# Side-chain swaps in a nanobody against a DUF2750 protein

The target, a DUF2750 domain-containing protein from Alteromonadaceae: MLKDDEFINLNPDQRIAKFFETVNAQGELFILNDDDGCVMLTSDDEEGVPVWPTASLASMWADQEWEHCEAKAISLDVWLSRWTEGLSKDFLNVIIAPLPAEESELMTPEDFADKLA

The starting nanobody, numbered sequentially along the chain: QVQLQESGGGLVQAGGSLRLSCAKSGRGFTISAAGWFRQAPGKEREFVAAIIGARDITNYADSVKGRFTILRDKGMNTAYLQMNSLEPEDTAVYYCAAYVRKPGSKKLYLFWGQGTQVTVSS

In silico complex, binder last:
Amino acid sequence: MLKDDEFINLNPDQRIAKFFETVNAQGELFILNDDDGCVMLTSDDEEGVPVWPTASLASMWADQEWEHCEAKAISLDVWLSRWTEGLSKDFLNVIIAPLPAEESELMTPEDFADKLA
Amino acid sequence: QVQLQESGGGLVQAGGSLRLSCAKSGRGFTISAAGWFRQAPGKEREFVAAIIGARDITNYADSVKGRFTILRDKGMNTAYLQMNSLEPEDTAVYYCAAYVRKPGSKKLYLFWGQGTQVTVSS
């Protein structure tokens, strides 16, 4: 079982590898959303959807004004068939389990999809 | 407009302590996650510490574990880095970075501070 503290304490390369290992084994990934849409990350010229390997990791961000947001599981089948195309059309990236003060783990939707399966 | 400003740097003797602060400007915004990185002259930037979410989950670089502690205030306006047992190799410009948000928005905004110099003399 992947624990929040264990995941967060991995180095960036290990977190990326662990993310894909986890989501490919479980068949799903997590976003943070509510009835009005999903959480987005914006930094200068980059925008994308943050994704997490577990509901618990996604929910770490659901405090204060976002306490009503919930982690939502998205199956890899739905991600590959709908989200990959949608994000690509909107020029959005995928941001894997972001942490401040570390290099962003940005991927294009196509590169991200290539690591799934 | 959100800006992050570091303070608390300076000159300290080896073995000493300093506490850095990273204060955000901008009414209504809160810090969802904060972190510190540092850069010494001629070297690449190095991750130092990060703190995430309401549960204050922390991560530290191996080089500072046990000596540095990252904290943030209850109001989510300031992050702190408590640095103890400082050594000359800790000399660097320390930068904070933070993901901030505003009520009514589902966007997280990443900002960096301007840096504060920490010099540890032997």

All structures and binding effects here are model predictions, and experiments might show something different.

1. The first mutant changed the binder from T to I at position 30 and P to K at position 103. T30 had hydrogen-bonded to target Q64, and P103 had rested against target E65. The predicted effect was neutral, so the starting design remained the running best. Isoleucine could not keep the hydrogen bond, while K103 still met E65 and binder R101 gained a salt bridge there, perhaps offsetting the loss.

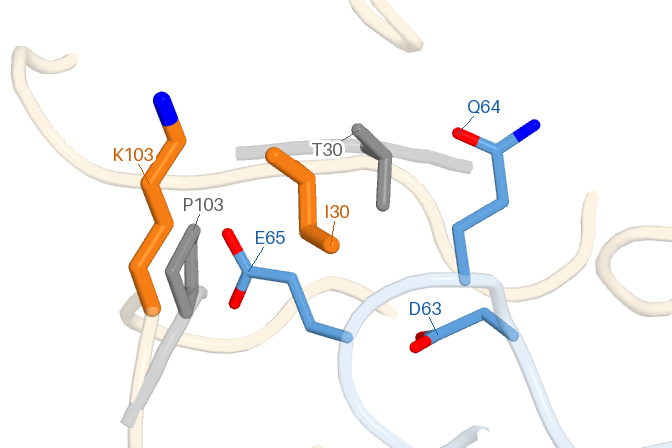
The swaps at 30 and 103 near target D63, Q64 and E65, with old side chains gray, new ones orange and target residues blue. Here and below, any dashes link polar atoms that lie close in one sampled model; a bond that most other predictions lack is treated as absent in the text.

2. Next came I to V at position 57, K to L at position 106 and L to Y at position 110. On the target, I57 had touched I8 and M60, K106 had lain along the D34–V39 loop with a salt bridge to D34, and L110 had met T42 and S43. The predicted effect was positive, and this mutant became the running best. V57 kept only M60, and L106 lost the salt bridge. Y110 retained the backbone pairing with target T42 and added a hydrogen bond to the backbone of target A101, a plausible but unisolated source of the gain.

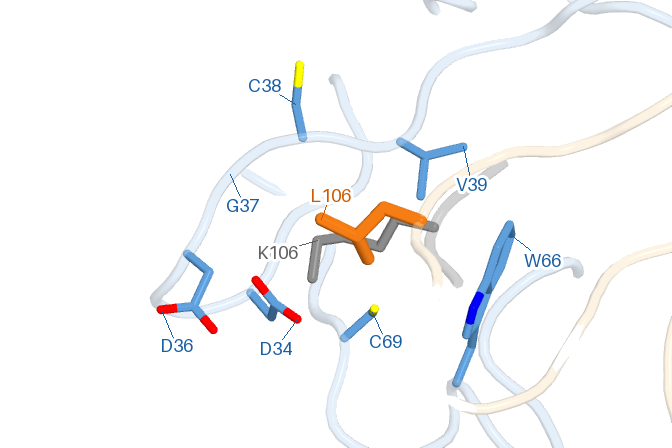
K to L at position 106, beside target D34 and D36–V39.

3. This mutant combined G to P at position 53, P to Y at position 103 and L to F at position 106. G53 had grazed target M60 and D63, P103 had grazed E65, and L106 had lined the D34 loop. The predicted effect was strongly negative. No reliable binding arrangement emerged. Proline may have strained CDR2, or the new rings may have fitted poorly.

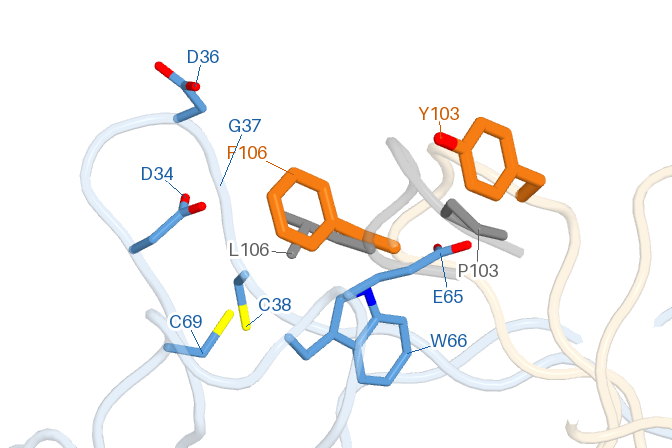
The swaps at 103 and 106, with target E65, W66 and the D34 loop.

4. The swaps were R to K at position 55, S to L at position 105 and L to Y at position 108. R55 had brushed target M60, S105 had made a backbone hydrogen bond to W66, and L108 had nestled against L41, W61 and W66. A large negative effect was predicted. K55 and L105 held no steady contacts, and Y108 hydrogen-bonded to the backbone of target W61 but lost W66. Losing both links to that tryptophan may have been costly.

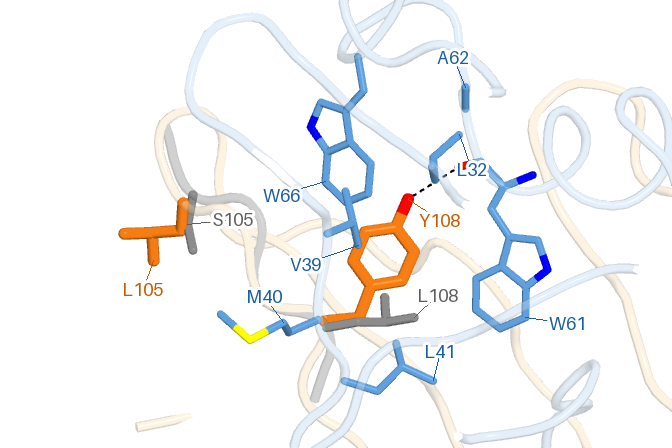
The swaps at 105 and 108, near target L41, W61 and W66.

5. Two swaps followed, I to L at position 52 and R to V at position 101. I52 had contacted target M60, W61 and L99, while R101 had touched W66 and formed salt bridges with D63 and E65. The predicted effect was negative. L52 kept the same partners, but V101, short and uncharged, lost both salt bridges. That probably mattered on so acidic a patch, although leucine may have contributed.

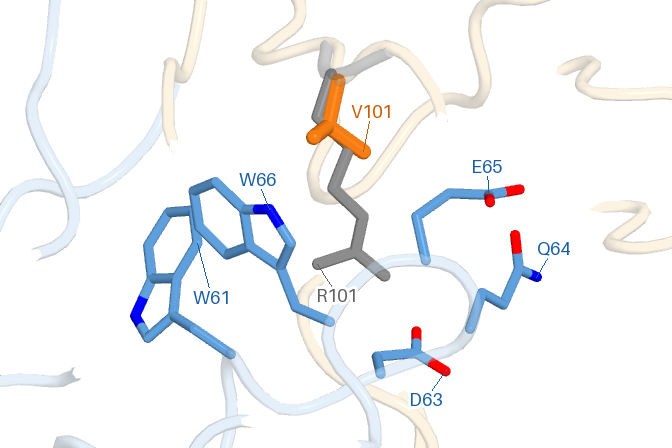
R to V at position 101, facing target D63, E65 and W66.

6. A single swap, L to K at position 106, restored the original residue where leucine had lined the target's D34 loop. The predicted effect was negligible, and the running best kept leucine. Lysine regained the D34 salt bridge and a contact with D36, perhaps offset by the cost of shedding water from the charges. This suggested that the gain in mutant 2 came from position 57, position 110 or both.

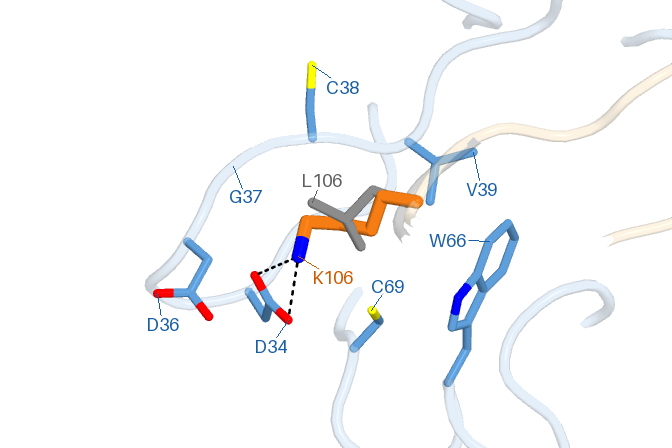
L to K at position 106, along target D34 and D36–V39.

7. This mutant carried T to I at position 30 and K to E at position 107. In the running best, T30 hydrogen-bonded to target E65 and K107 formed a salt bridge with E47. The predicted effect was sharply negative. I30 lost its hydrogen bond, and E107 brought a negative charge close to target E47. Since I30 had been tolerated in mutant 1, repulsion was the likelier cause.

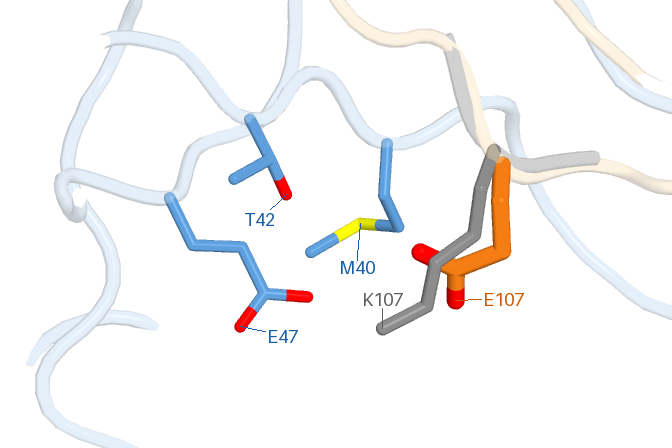
K to E at position 107, near target M40, T42 and E47.

8. The next swaps were A to W at position 34, P to W at position 103 and S to Q at position 105. A34 and P103 had only skimmed target P100 and E65, respectively, and the S105 backbone had bonded to W66. The predicted effect was heavily negative, with no dependable placement of the binder. Two tryptophans may have been too bulky, but no contacts were available to test that idea.

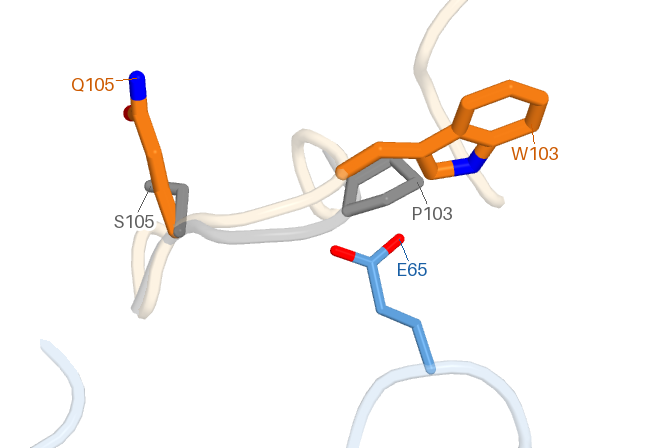
The swaps at 103 and 105, with target E65.

9. Here the binder changed from G to V at position 35 and R to I at position 55. G35 had sat at the edge of target P100 and A101, and R55 at the edge of M60. A strongly negative effect was predicted. V35 pressed against P100 and I55 found no lasting partner, while binder A97 and F47 lost target A101 and E102, respectively. Valine may have crowded this loop away, though removing a positive charge could also have hurt.

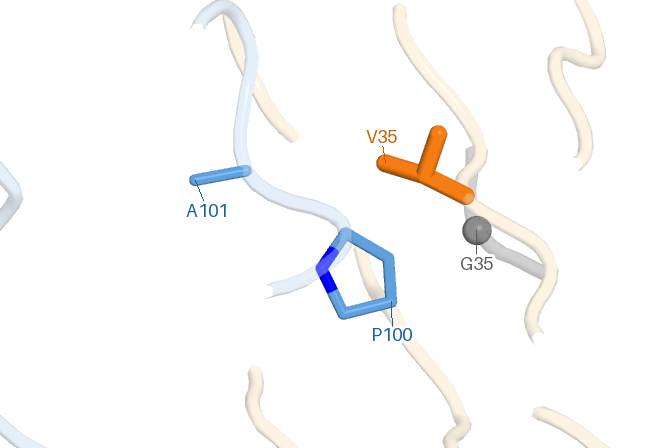
G to V at position 35, beside target P100 and A101.

10. This mutant joined I to V at position 52, Y to S at position 99 and L to F at position 106. On the target, I52 had touched M60, W61 and L99, Y99 had spanned L41, W61 and P98–P100, and L106 had lined the D34 loop. The predicted effect was severely negative. The binder could not be placed with confidence. Smaller residues at 52 and 99 probably hollowed out the hydrophobic center, although F106 had also appeared in the unsuccessful mutant 3.

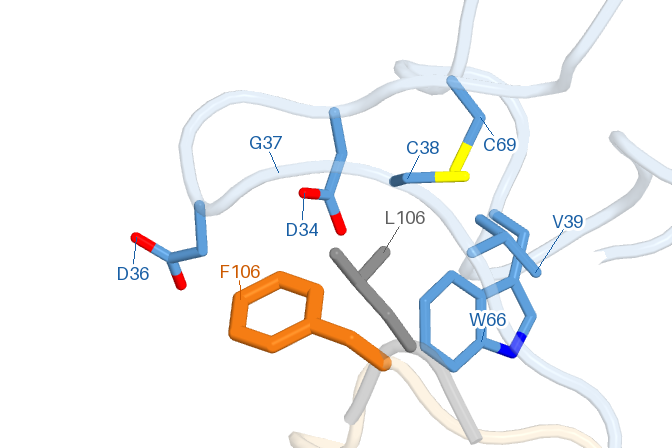
L to F at position 106, against target D34 and D36–V39.

11. The swaps were R to S at position 55, R to Y at position 101 and L to F at position 108. R55 had brushed target M60, R101 had paired with D63 and E65, and L108 had met L41, W61 and W66. The predicted effect came out negative. S55 touched M60, but Y101 made no salt bridges and F108 lost both target tryptophans. Lost charge and a poorer hydrophobic fit were both plausible causes.

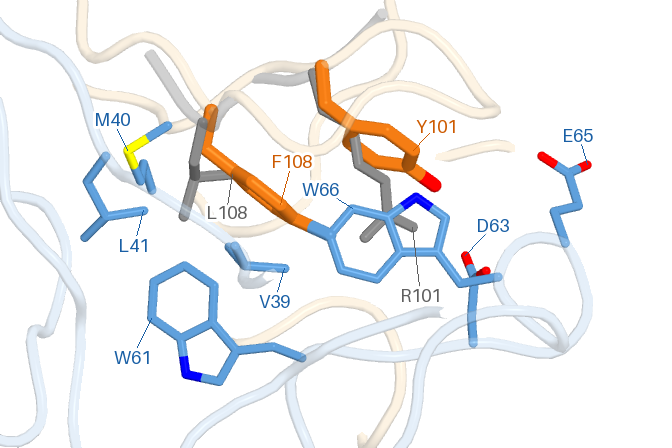
The swaps at 101 and 108, near target L41, W61, D63, E65 and W66.

12. Next were I to T at position 52, V to I at position 57 and Y to T at position 109. I52 had met target M60, W61 and L99, V57 had met M60, and Y109 had met T42. The predicted effect was large and negative. No trustworthy complex was obtained. A small polar threonine probably suited the hydrophobic patch at 52 poorly, but the other swaps could not be cleared.

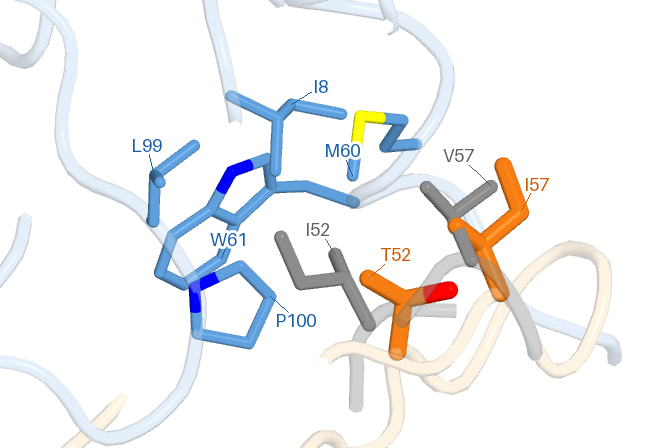
The swaps at 52 and 57, with target I8, M60, W61 and L99.

13. One swap was made, N to T at position 59, where asparagine had touched target I8 and hydrogen-bonded to its backbone. The predicted effect was positive, making this the running best. T59 kept both interactions and added a hydrogen bond to target N9. With a hydroxyl and a methyl group, threonine apparently suited this partly polar, partly greasy spot.

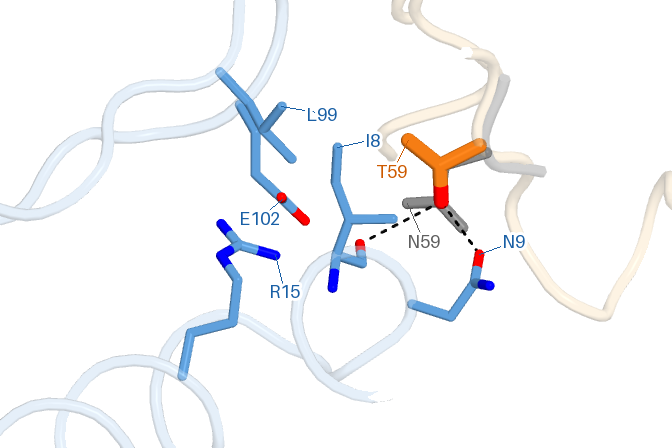
N to T at position 59, near target I8, N9 and L99.

14. The swap S to R at position 105 altered a residue whose backbone had hydrogen-bonded to target W66. The predicted effect was neutral, and serine stayed. Arginine kept that bond and found no further partner, suggesting that added charge achieves little without an acidic neighbor.

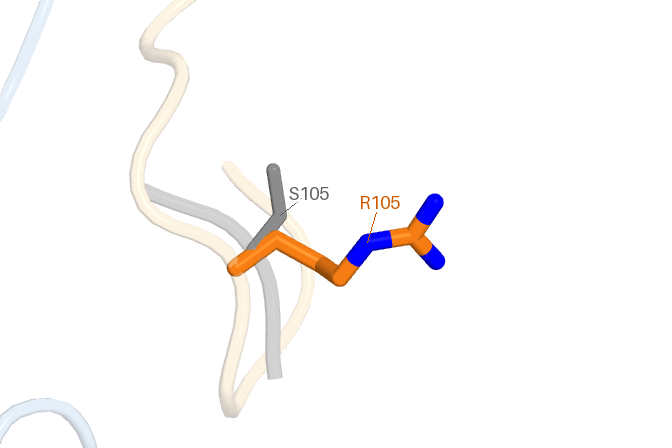
S to R at position 105, with no target residue close enough to be drawn.

15. This mutant paired S to A at position 32 with L to K at position 106. S32 had only grazed target W61 and D63, and L106 had lain along the D34 loop. A positive effect was predicted, and both swaps entered the running best. A32 settled against target W61, and K106 recovered the D34 salt bridge. Lysine alone had been neutral in an earlier background, so the nonpolar alanine beside the tryptophan ring was the likelier contributor.

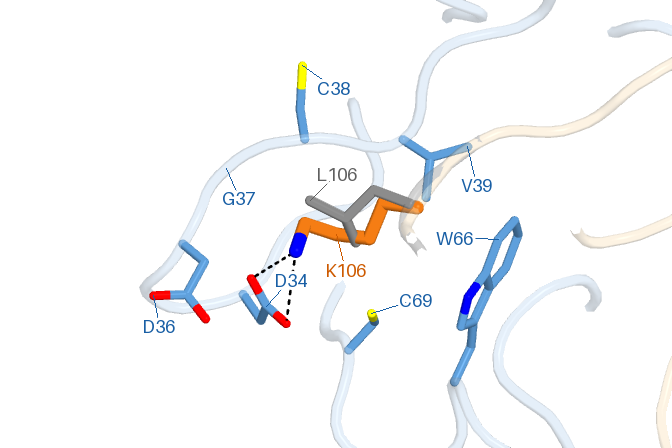
L to K at position 106, beside target D34 and D36–V39.

16. The binder changed from T to G at position 30 and T to D at position 59. T30 had skimmed target E65, while T59 had touched I8 and L99 and hydrogen-bonded to N9. The predicted effect was strongly negative. G30 stayed peripheral, D59 kept only I8, and binder Y110 lost its backbone pairing with target T42. A carboxylate probably fitted badly among hydrophobic neighbors on an acidic target, though glycine may also have loosened CDR1.

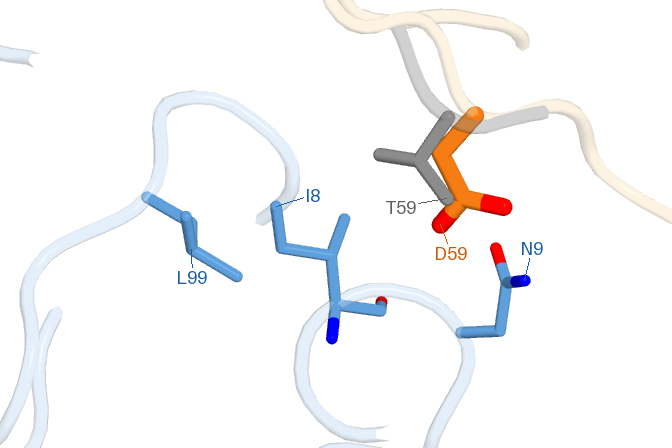
T to D at position 59, near target I8, N9 and L99.

17. The swap A to V at position 34 enlarged a residue that had lightly touched target P100. The predicted effect was essentially nil, so alanine was retained. Valine made the same faint contact, apparently adding little useful surface. Binder Y110 lost its pairing with target T42, with no evident penalty.

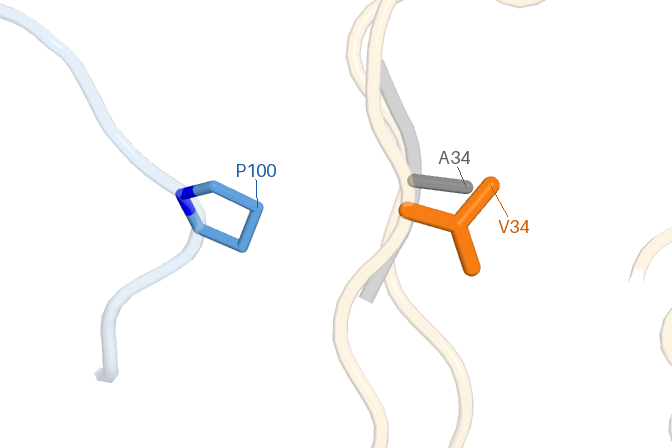
A to V at position 34, beside target P100.

18. This mutant combined G to Y at position 28 with I to L at position 52. G28 had grazed target E65, and I52 had contacted M60, W61 and L99. The predicted effect was negative. Y28 found no stable partner, and L52 lost M60. Together with mutant 5, this hinted that isoleucine's shape fitted better, although leucine was never tested alone.

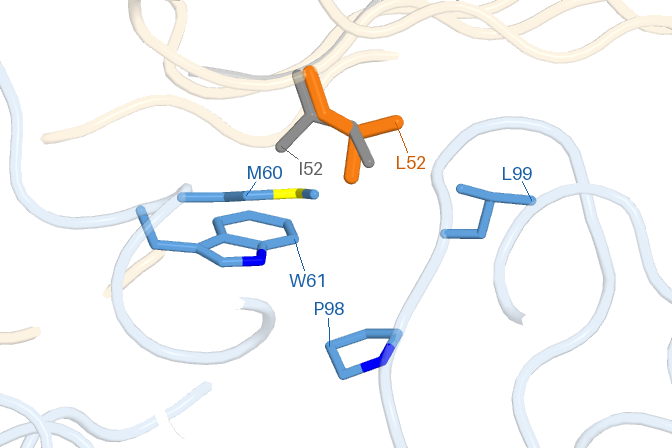
I to L at position 52, with target M60, W61, P98 and L99.

The overall best was mutant 15, which was predicted with a confident interface and ranked far above the start. It carried S to A at position 32, I to V at position 57, N to T at position 59 and L to Y at position 110, with the original K106 restored.

Its sequence: QVQLQESGGGLVQAGGSLRLSCAKSGRGFTIAAAGWFRQAPGKEREFVAAIIGARDVTTYADSVKGRFTILRDKGMNTAYLQMNSLEPEDTAVYYCAAYVRKPGSKKLYYFWGQGTQVTVSS

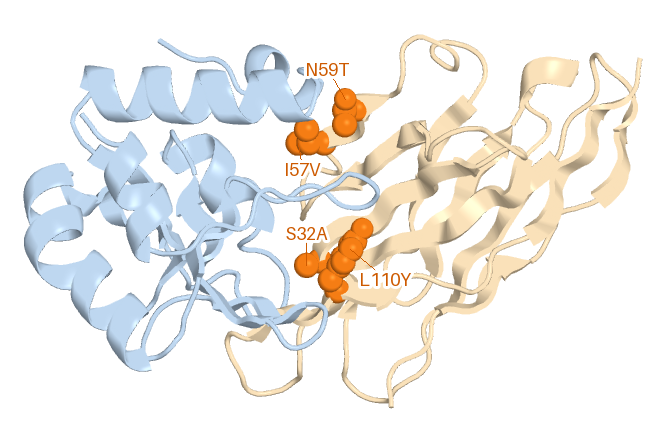
The final complex, with the target pale blue, the binder pale orange and side chains that differ from the start as orange spheres.

The predictions favor a binder that covers the target's hydrophobic center (L41, M60, W61, W66, L99 and P100) with closely fitting side chains: alanine at 32, isoleucine at 52, tyrosine at 99 and leucine at 108. Binder positions 106, 108 and 110 pair their backbones with target M40 and T42, and tyrosine at 110 also reaches A101. At the rim, the predictions favor threonine at 59 beside target I8 and N9, arginine at 101 opposite D63, and lysine at 107 opposite E47. Position 106 accepts lysine or leucine.

The predictions argue against acidic residues at binder positions 59 and 107, aromatic rings at 103, 106 and 108, and added bulk at 35. They also discourage replacing I52, R101 or R55, which bridges to target D4 in the final model. These warnings rest on mutants with several swaps, so each is less certain than the isolated gain from threonine at 59.